Student: How does an antibody grip a site that mixes exposed hydrophobic side chains, charges and loop backbone in need of hydrogen bonds? The target is a putative U5 small nuclear ribonucleoprotein helicase from Spirurina, possibly just one domain.

Target sequence: MAHVCLEKVLWCLQATELGRIASHFYCTYETMQTYNQLLKATATEIDLFRIFSMSAEFKHIMVREEEKLELQKLAEHVPVPIKESLEESSAKVNVLLQAYISQLKLEGFALQSDMVFISQSAGRLFRALFEIVLWRGWAHLAQVCDFL

Starting antibody Fv: VH: DVQLQESGPSLVKPSQTLSLTCSVTGDSVSSSKWSWIRKFPGNRLEYMGFVNFRGKTLYNPSLKSRISITRDTSKNQYYLDLNSVTTEDTATYYCANLDRNYWGQGTLVTVSA VL: DIVLTQSPATLSVTPGNSVSLSCRASQSIDDNLHWYQQKSHESPRLLIKYATTLESGIPSRFSGSGSGTDFTLSINSVETEDFGMYFCQQSFDLIYTFGGGTKLEIK

A model of the two together, with the target as the first chain:
Amino acid sequence: MAHVCLEKVLWCLQATELGRIASHFYCTYETMQTYNQLLKATATEIDLFRIFSMSAEFKHIMVREEEKLELQKLAEHVPVPIKESLEESSAKVNVLLQAYISQLKLEGFALQSDMVFISQSAGRLFRALFEIVLWRGWAHLAQVCDFL
Amino acid sequence: DVQLQESGPSLVKPSQTLSLTCSVTGDSVSSSKWSWIRKFPGNRLEYMGFVNFRGKTLYNPSLKSRISITRDTSKNQYYLDLNSVTTEDTATYYCANLDRNYWGQGTLVTVSA
Amino acid sequence: DIVLTQSPATLSVTPGNSVSLSCRASQSIDDNLHWYQQKSHESPRLLIKYATTLESGIPSRFSGSGSGTDFTLSINSVETEDFGMYFCQQSFDLIYTFGGGTKLEIK
């Protein structure tokens, strides 16, 4: 019974750590679950941007037909390659985040508006992602996150 | 189309600093990860380091504090400085962006007295 | 530091035959392994990215397989233009590394 109680306490501490990070950075619990499920010790810069782009806060951002050519052009110039299909909404978020941090010029006003929205949340969401990596003790991935 | 071109001296004396320039056209040095790579006699490739879109650098530990990579975004160039060279630094030096599959032609630098 | 060990160091083959080149990583790198060809006096030419994806413009006789630590580049029906050096490269770490290379030579 004592060892069962200790196991339950350890599991509760792990679950509340995700909740603590979410509360501290004002992230939805859905976003934290997505990060926790997809992050691995072997993740790369590409994975970090992909996982970030799947944040629940950006679910409303969709690819407009008129944006497809501009997104393709932007994707050729962003700092970190986009492996996912540019028809996915998460790929648009990924491209726009990277365009923001590398100061690429956008032509479409709707794209600029979406980029501004993403940028308002980007800092706190990435810091929440970094805190999960630190909590997991993944030294290699922490170095990748800090370098970004 | 993106083009990378190395330029600099082909002969450097031991103990001097090897300095190379990479001129980039068709893409911005401020928007990606730009690297220096060298190939020794005997066909061994060594990744030397990079400067990324934030201007941050990271170097191969084998080069320790001898290496510096910088960039000039107004000229769209980035640079390699390798201090205190020896004959063992004789190699063909490439500028490259491996994530985008961009390679320069390479420039042979010989270190000899 | 991730060490990539390529074998064999030299591979002699008659054109028309098929070959496989090996690259082994000192730790798991998932699919973050790329294959290059380099001929004399040329820059490296990317053949395969992310272990299995054929680069645009590369002949379909080239293919890649593997994940984790063991990777293979296969050339089906080697042509005379295929002779040269072959390198694997990892992109898992921030500082990339290359394998020691395999020289593909005629007979």

Tutor: It has to cover nonpolar surface without stranding polar groups. Every verdict on binding here is computed from predicted structures, and neither is measured. HC and LC mark the antibody's heavy and light chains, each numbered sequentially. Each variant is made from the best design so far, the template, and compared with it.

Student: HC Thr57 only grazes target Phe147. What does HC Thr57Ile do?

Tutor: Predicted affinity is about the same, so the template keeps threonine. Isoleucine also just brushes Phe147, which suggests a peripheral position. Elsewhere, HC Asp27 loses its hydrogen bond to target His77.

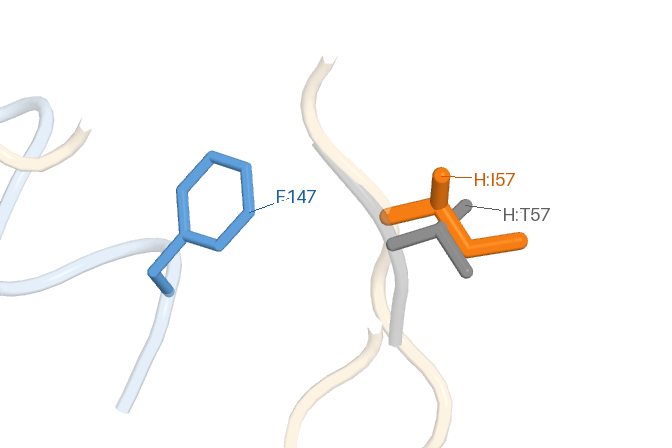
HC Thr57Ile beside target Phe147, with the old side chain gray, the new one orange and target residues blue. Here and below, any dashes link polar atoms that lie close in one sampled model; the text goes by what most predictions agree on, which may be fewer bonds.

Student: LC Asp31 forms a salt bridge with target Lys83. What about LC Asp31Glu?

Tutor: That variant is predicted to bind more weakly. Glutamate keeps the charge but hardly meets Lys83, probably because its extra methylene misplaces the carboxylate.

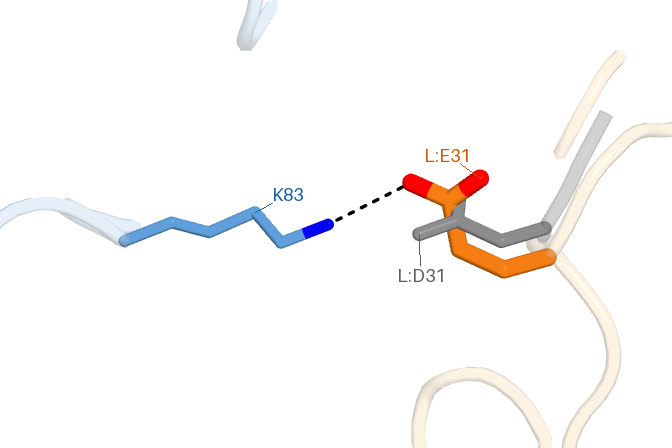
LC Asp31Glu with target Lys83.

Student: HC Ser32, in CDR-H1, makes faint contact with target Val78 and Pro79. How does HC Ser32Ile fare?

Tutor: It ranks higher and becomes the template. Isoleucine rests against Pro79, while HC Asp27 gains packing with target His77 and HC Arg100 with target Pro81. The added nonpolar contact seems to outweigh several losses, including the salt bridge from HC Lys33 to target Glu45.

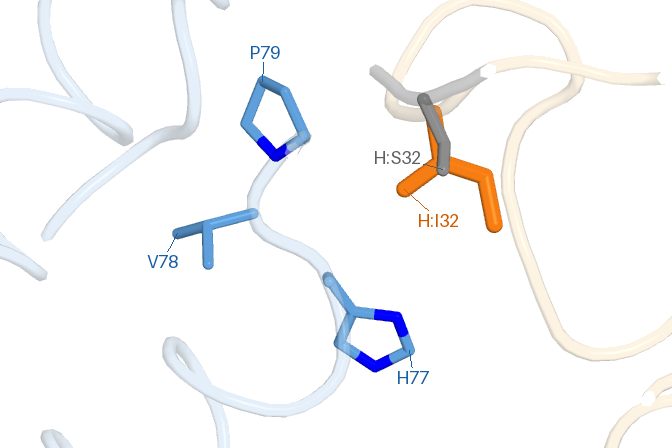
HC Ser32Ile with target His77, Val78 and Pro79.

Student: In CDR-H3, HC Arg100 hydrogen-bonds to the backbone of target Ala75 and Val78 and lies against Glu76 and Pro81. What happens with HC Arg100Lys?

Tutor: Computed binding goes down sharply. Lysine bonds to the backbone of Ala75, Glu76 and Val78, but the packing disappears. Charge and hydrogen bonds apparently cannot replace the broad, flat end of arginine.

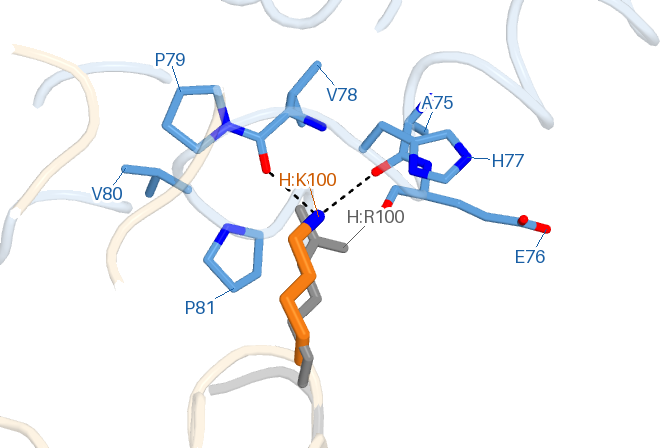
HC Arg100Lys with target residues Ala75 through Pro81.

Student: LC Leu94, in CDR-L3, sits against target Phe147. And LC Leu94Ala?

Tutor: Predicted affinity is far lower, and no reliable bound arrangement emerges. A methyl group is probably too small to cover that aromatic ring.

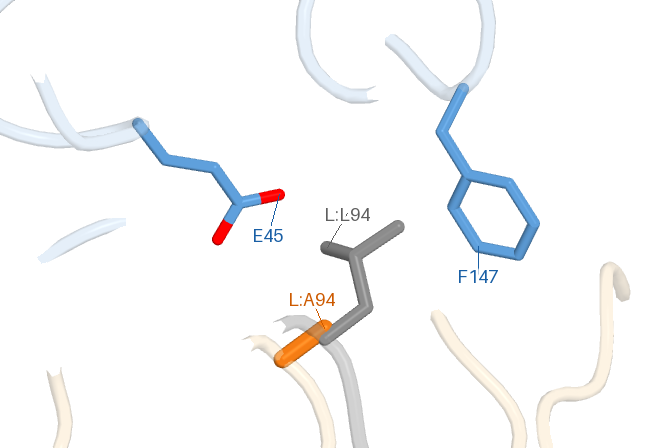
LC Leu94Ala with target Glu45 and Phe147.

Student: What about LC Leu94Phe, at the same contact?

Tutor: It ranks lower, so leucine stays. Phenylalanine touches both target Val144 and Phe147, so the contacts alone don't explain the drop. Leucine's shape may simply fit better.

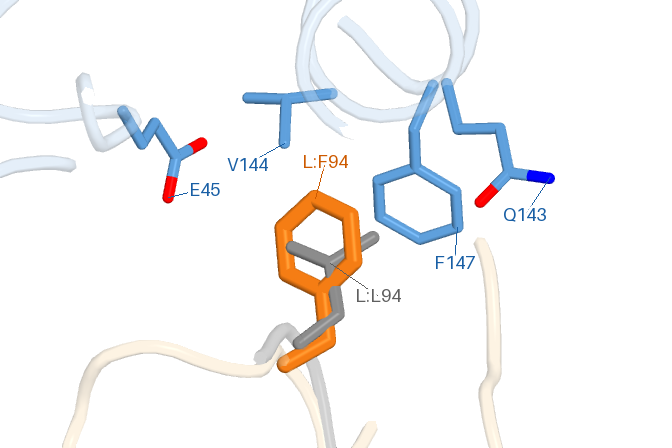
LC Leu94Phe with target Glu45, Gln143, Val144 and Phe147.

Student: HC Lys56, in CDR-H2, lies along target Phe147 and hydrogen-bonds to its backbone. What follows from HC Lys56Ile?

Tutor: The variant is predicted to bind much more weakly, and its placement is uncertain. Isoleucine's side chain is shorter, branched and unable to donate a hydrogen bond, any of which could matter.

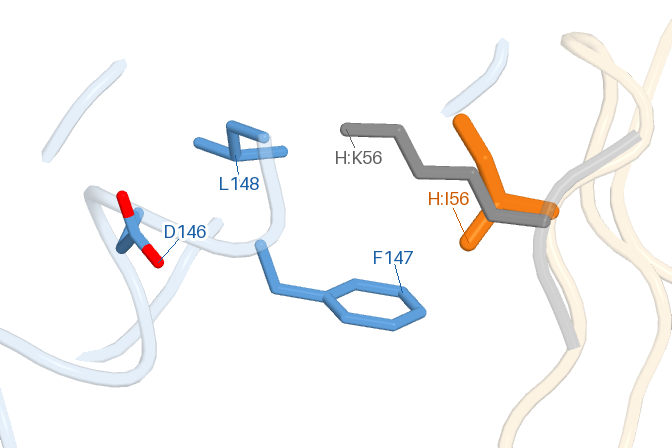
HC Lys56Ile laid onto the template's pose, with target Asp146, Phe147 and Leu148.

Student: Back at the salt bridge to target Lys83, what does LC Asp31Phe do?

Tutor: Computed binding goes down. The ring finds no lasting contact with the target. As with glutamate, losing the bridge is the likely cost.

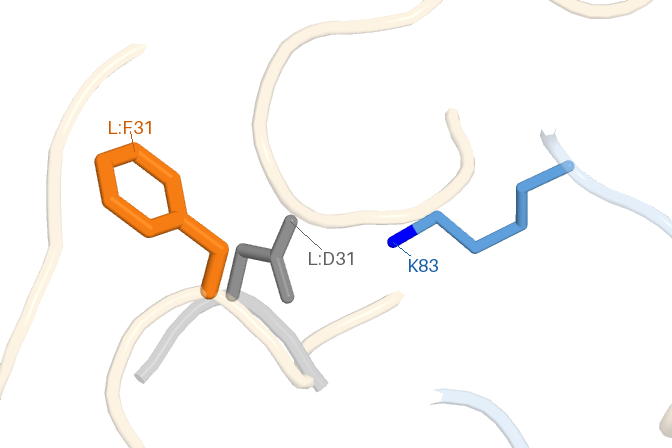
LC Asp31Phe with target Lys83.

Student: HC Arg100 still has its backbone bonds and its packing against target Glu76 and Pro81. How about HC Arg100Tyr?

Tutor: This one is predicted to bind more tightly and is carried forward. Tyrosine keeps the bonds to target Ala75 and Val78, keeps the packing, and adds contact with Val80. A flat side chain with a polar tip seems to suit this stretch, even without a positive charge.

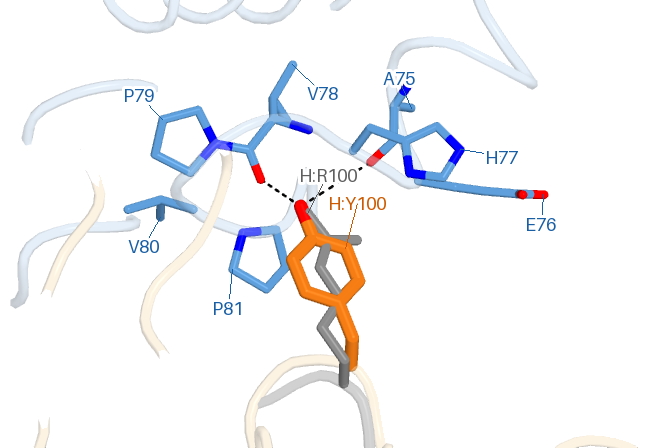
HC Arg100Tyr with target residues Ala75 through Pro81.

Student: In this template, LC Asp30 has a salt bridge to target Lys40 and a hydrogen bond to Thr42. What comes of LC Asp30Asn?

Tutor: The ranking is essentially unchanged, and aspartate stays. Asparagine retains the Thr42 bond without the salt bridge, so that charge pair appears to contribute little.

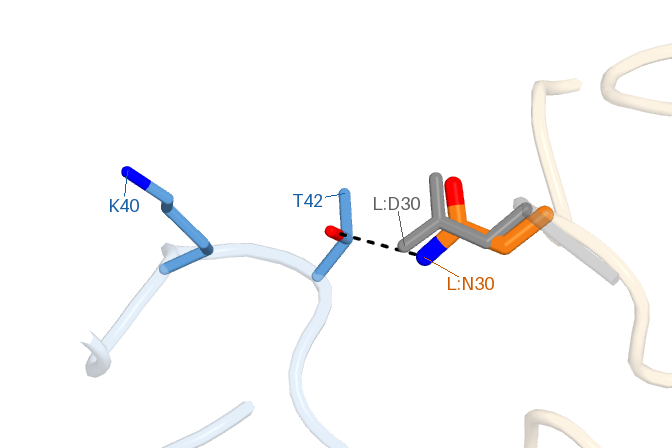
LC Asp30Asn with target Lys40 and Thr42.

Student: HC Tyr100 bonds to the target backbone and lies against Glu76, Val80 and Pro81. What does HC Tyr100Phe do?

Tutor: Predicted affinity is much lower, with no dependable pose to inspect. The mutation removes only the hydroxyl, which suggests that its backbone bonds anchor the ring.

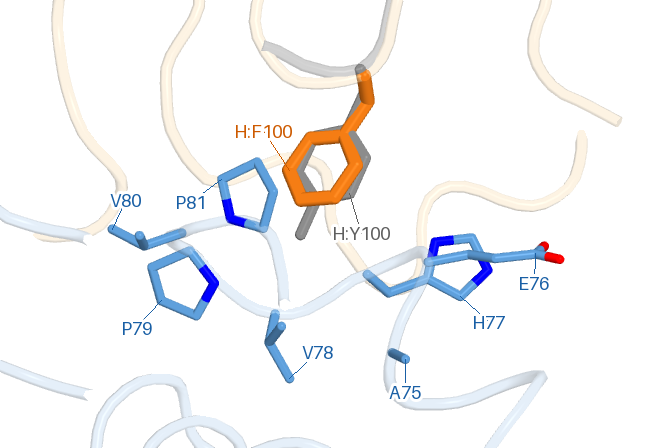
HC Tyr100Phe laid onto the template's pose, with target residues Ala75 through Pro81.

Student: HC Gly26, in CDR-H1, scarcely reaches target His77. What about HC Gly26Thr?

Tutor: Computed binding goes up, making this the template. Threonine settles against His77, HC Ser28 and Ser30 gain hydrogen bonds to that histidine, and HC Val29 meets target Leu104. Replacing flexible glycine may favor a loop shape that fits the target.

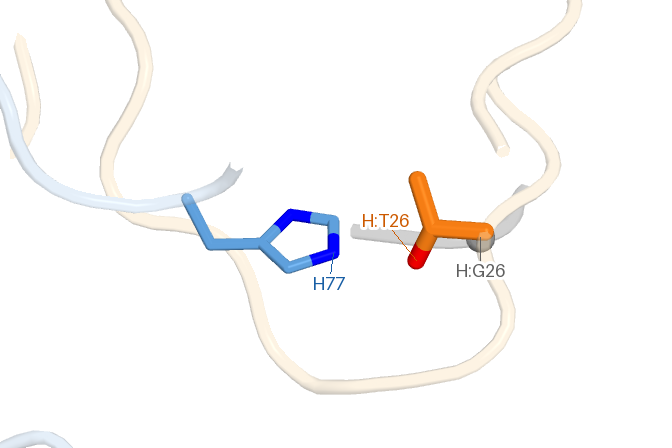
HC Gly26Thr with target His77.

Student: HC Lys56 still contacts target Phe147 and bonds to its backbone. How does HC Lys56Arg compare?

Tutor: Predicted affinity holds about level, so lysine remains. Arginine makes both contacts too. Set beside the isoleucine result, this points to a need for a long hydrogen-bond donor, perhaps a positive one.

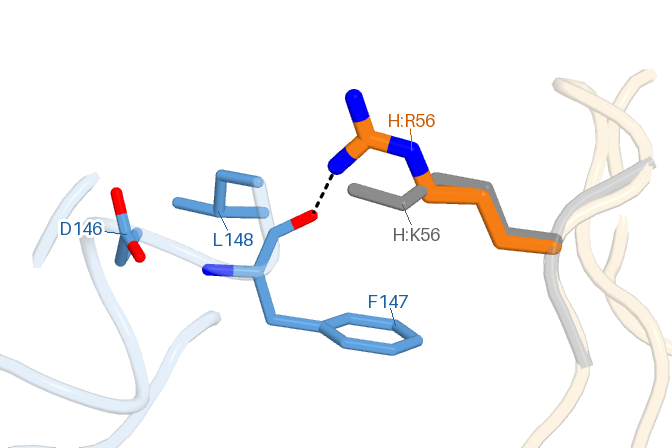
HC Lys56Arg with target Asp146, Phe147 and Leu148.

Student: HC Tyr100 keeps its packing and now bonds to the backbone of target Val80 as well as Ala75 and Val78. And HC Tyr100Gly?

Tutor: It ranks far lower, and the complex cannot be modelled with confidence. Glycine removes both ring and hydroxyl, presumably giving up packing and hydrogen bonds together.

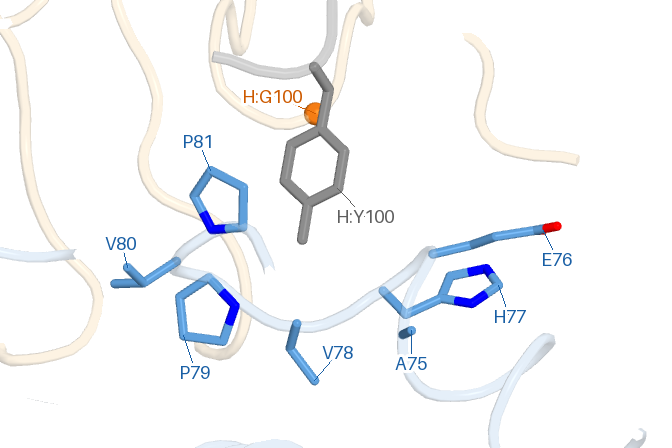
HC Tyr100Gly laid onto the template's pose, with target residues Ala75 through Pro81.

Student: HC Tyr102, also in CDR-H3, just skims target Glu76. What happens with HC Tyr102Arg?

Tutor: The variant is predicted to bind more weakly. Despite the nearby acid, arginine makes no stable target contact, and HC Ser28, Val29 and Ser30 lose their hydrogen bonds to target His77 or their contact with Leu104. The tyrosine may help by supporting CDR-H1.

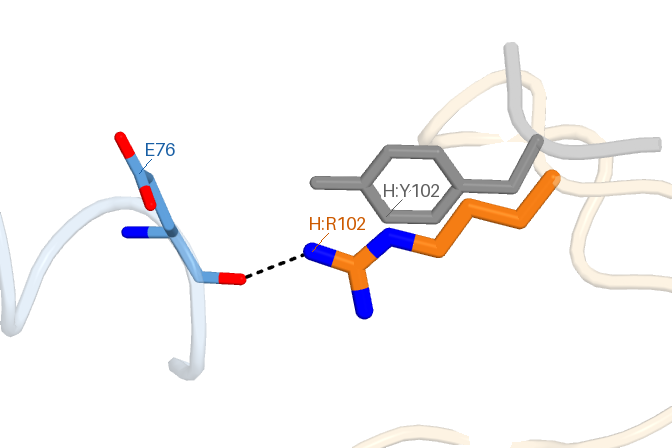
HC Tyr102Arg with target Glu76.

Student: HC Thr26 rests on target His77. What does HC Thr26Leu give?

Tutor: Predicted affinity is lower, so threonine is kept. Leucine has no persistent contact with the target, and the same contacts from HC Ser28, Val29 and Ser30 vanish, although HC Ile32 regains packing with target Pro79. Threonine's compact, branched, polar side chain probably shapes the loop in a way that neither glycine nor leucine does.

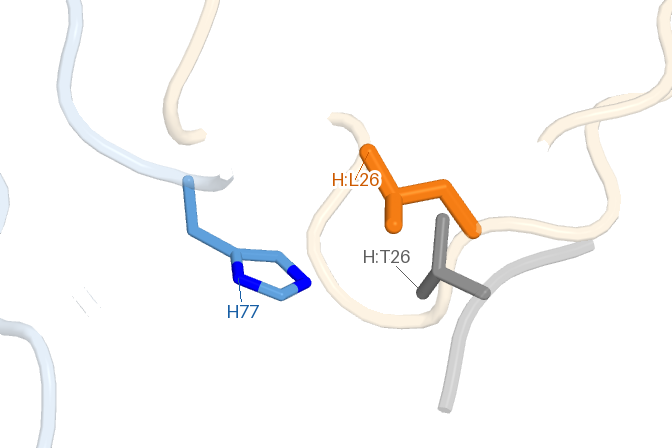
HC Thr26Leu with target His77.

Student: Which design is best overall?

Tutor: The one carrying HC Ser32Ile, HC Arg100Tyr and HC Gly26Thr, with the LC unchanged. It is predicted to bind far more tightly than the starting antibody, and its interface is modelled with confidence.

Final sequence: VH: DVQLQESGPSLVKPSQTLSLTCSVTTDSVSSIKWSWIRKFPGNRLEYMGFVNFRGKTLYNPSLKSRISITRDTSKNQYYLDLNSVTTEDTATYYCANLDYNYWGQGTLVTVSA VL: DIVLTQSPATLSVTPGNSVSLSCRASQSIDDNLHWYQQKSHESPRLLIKYATTLESGIPSRFSGSGSGTDFTLSINSVETEDFGMYFCQQSFDLIYTFGGGTKLEIK

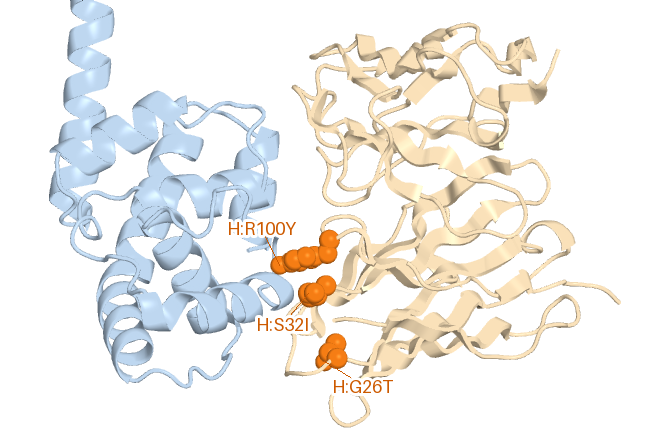
The whole final complex, with the target pale blue, the binder pale orange and the side chains that differ from the start as orange spheres.

Student: So what does this target want from a binder?

Tutor: The predictions favor packing and hydrogen bonding together, at two main patches. Along target Ala75 to Pro81, they favor a flat side chain with a donor tip at HC position 100, with tyrosine the best of those tried. Beside it, they prefer hydrophobic isoleucine at HC position 32 and threonine at HC position 26, with HC Tyr102 kept as a likely support for CDR-H1.

Around target Phe147, they favor a long donor, lysine or arginine, at HC position 56 and a medium-sized aliphatic side chain, leucine, at LC position 94. Elsewhere, the short acid LC Asp31 is preferred, although its bridge to target Lys83 is not among the final contacts, while the charge at LC position 30 and the choice of threonine or isoleucine at HC position 57 matter little.

They argue against keeping only the packing or only the hydrogen bonds where one residue supplies both, against shrinking or enlarging LC Leu94, and against assuming that a similar side chain will do the same job.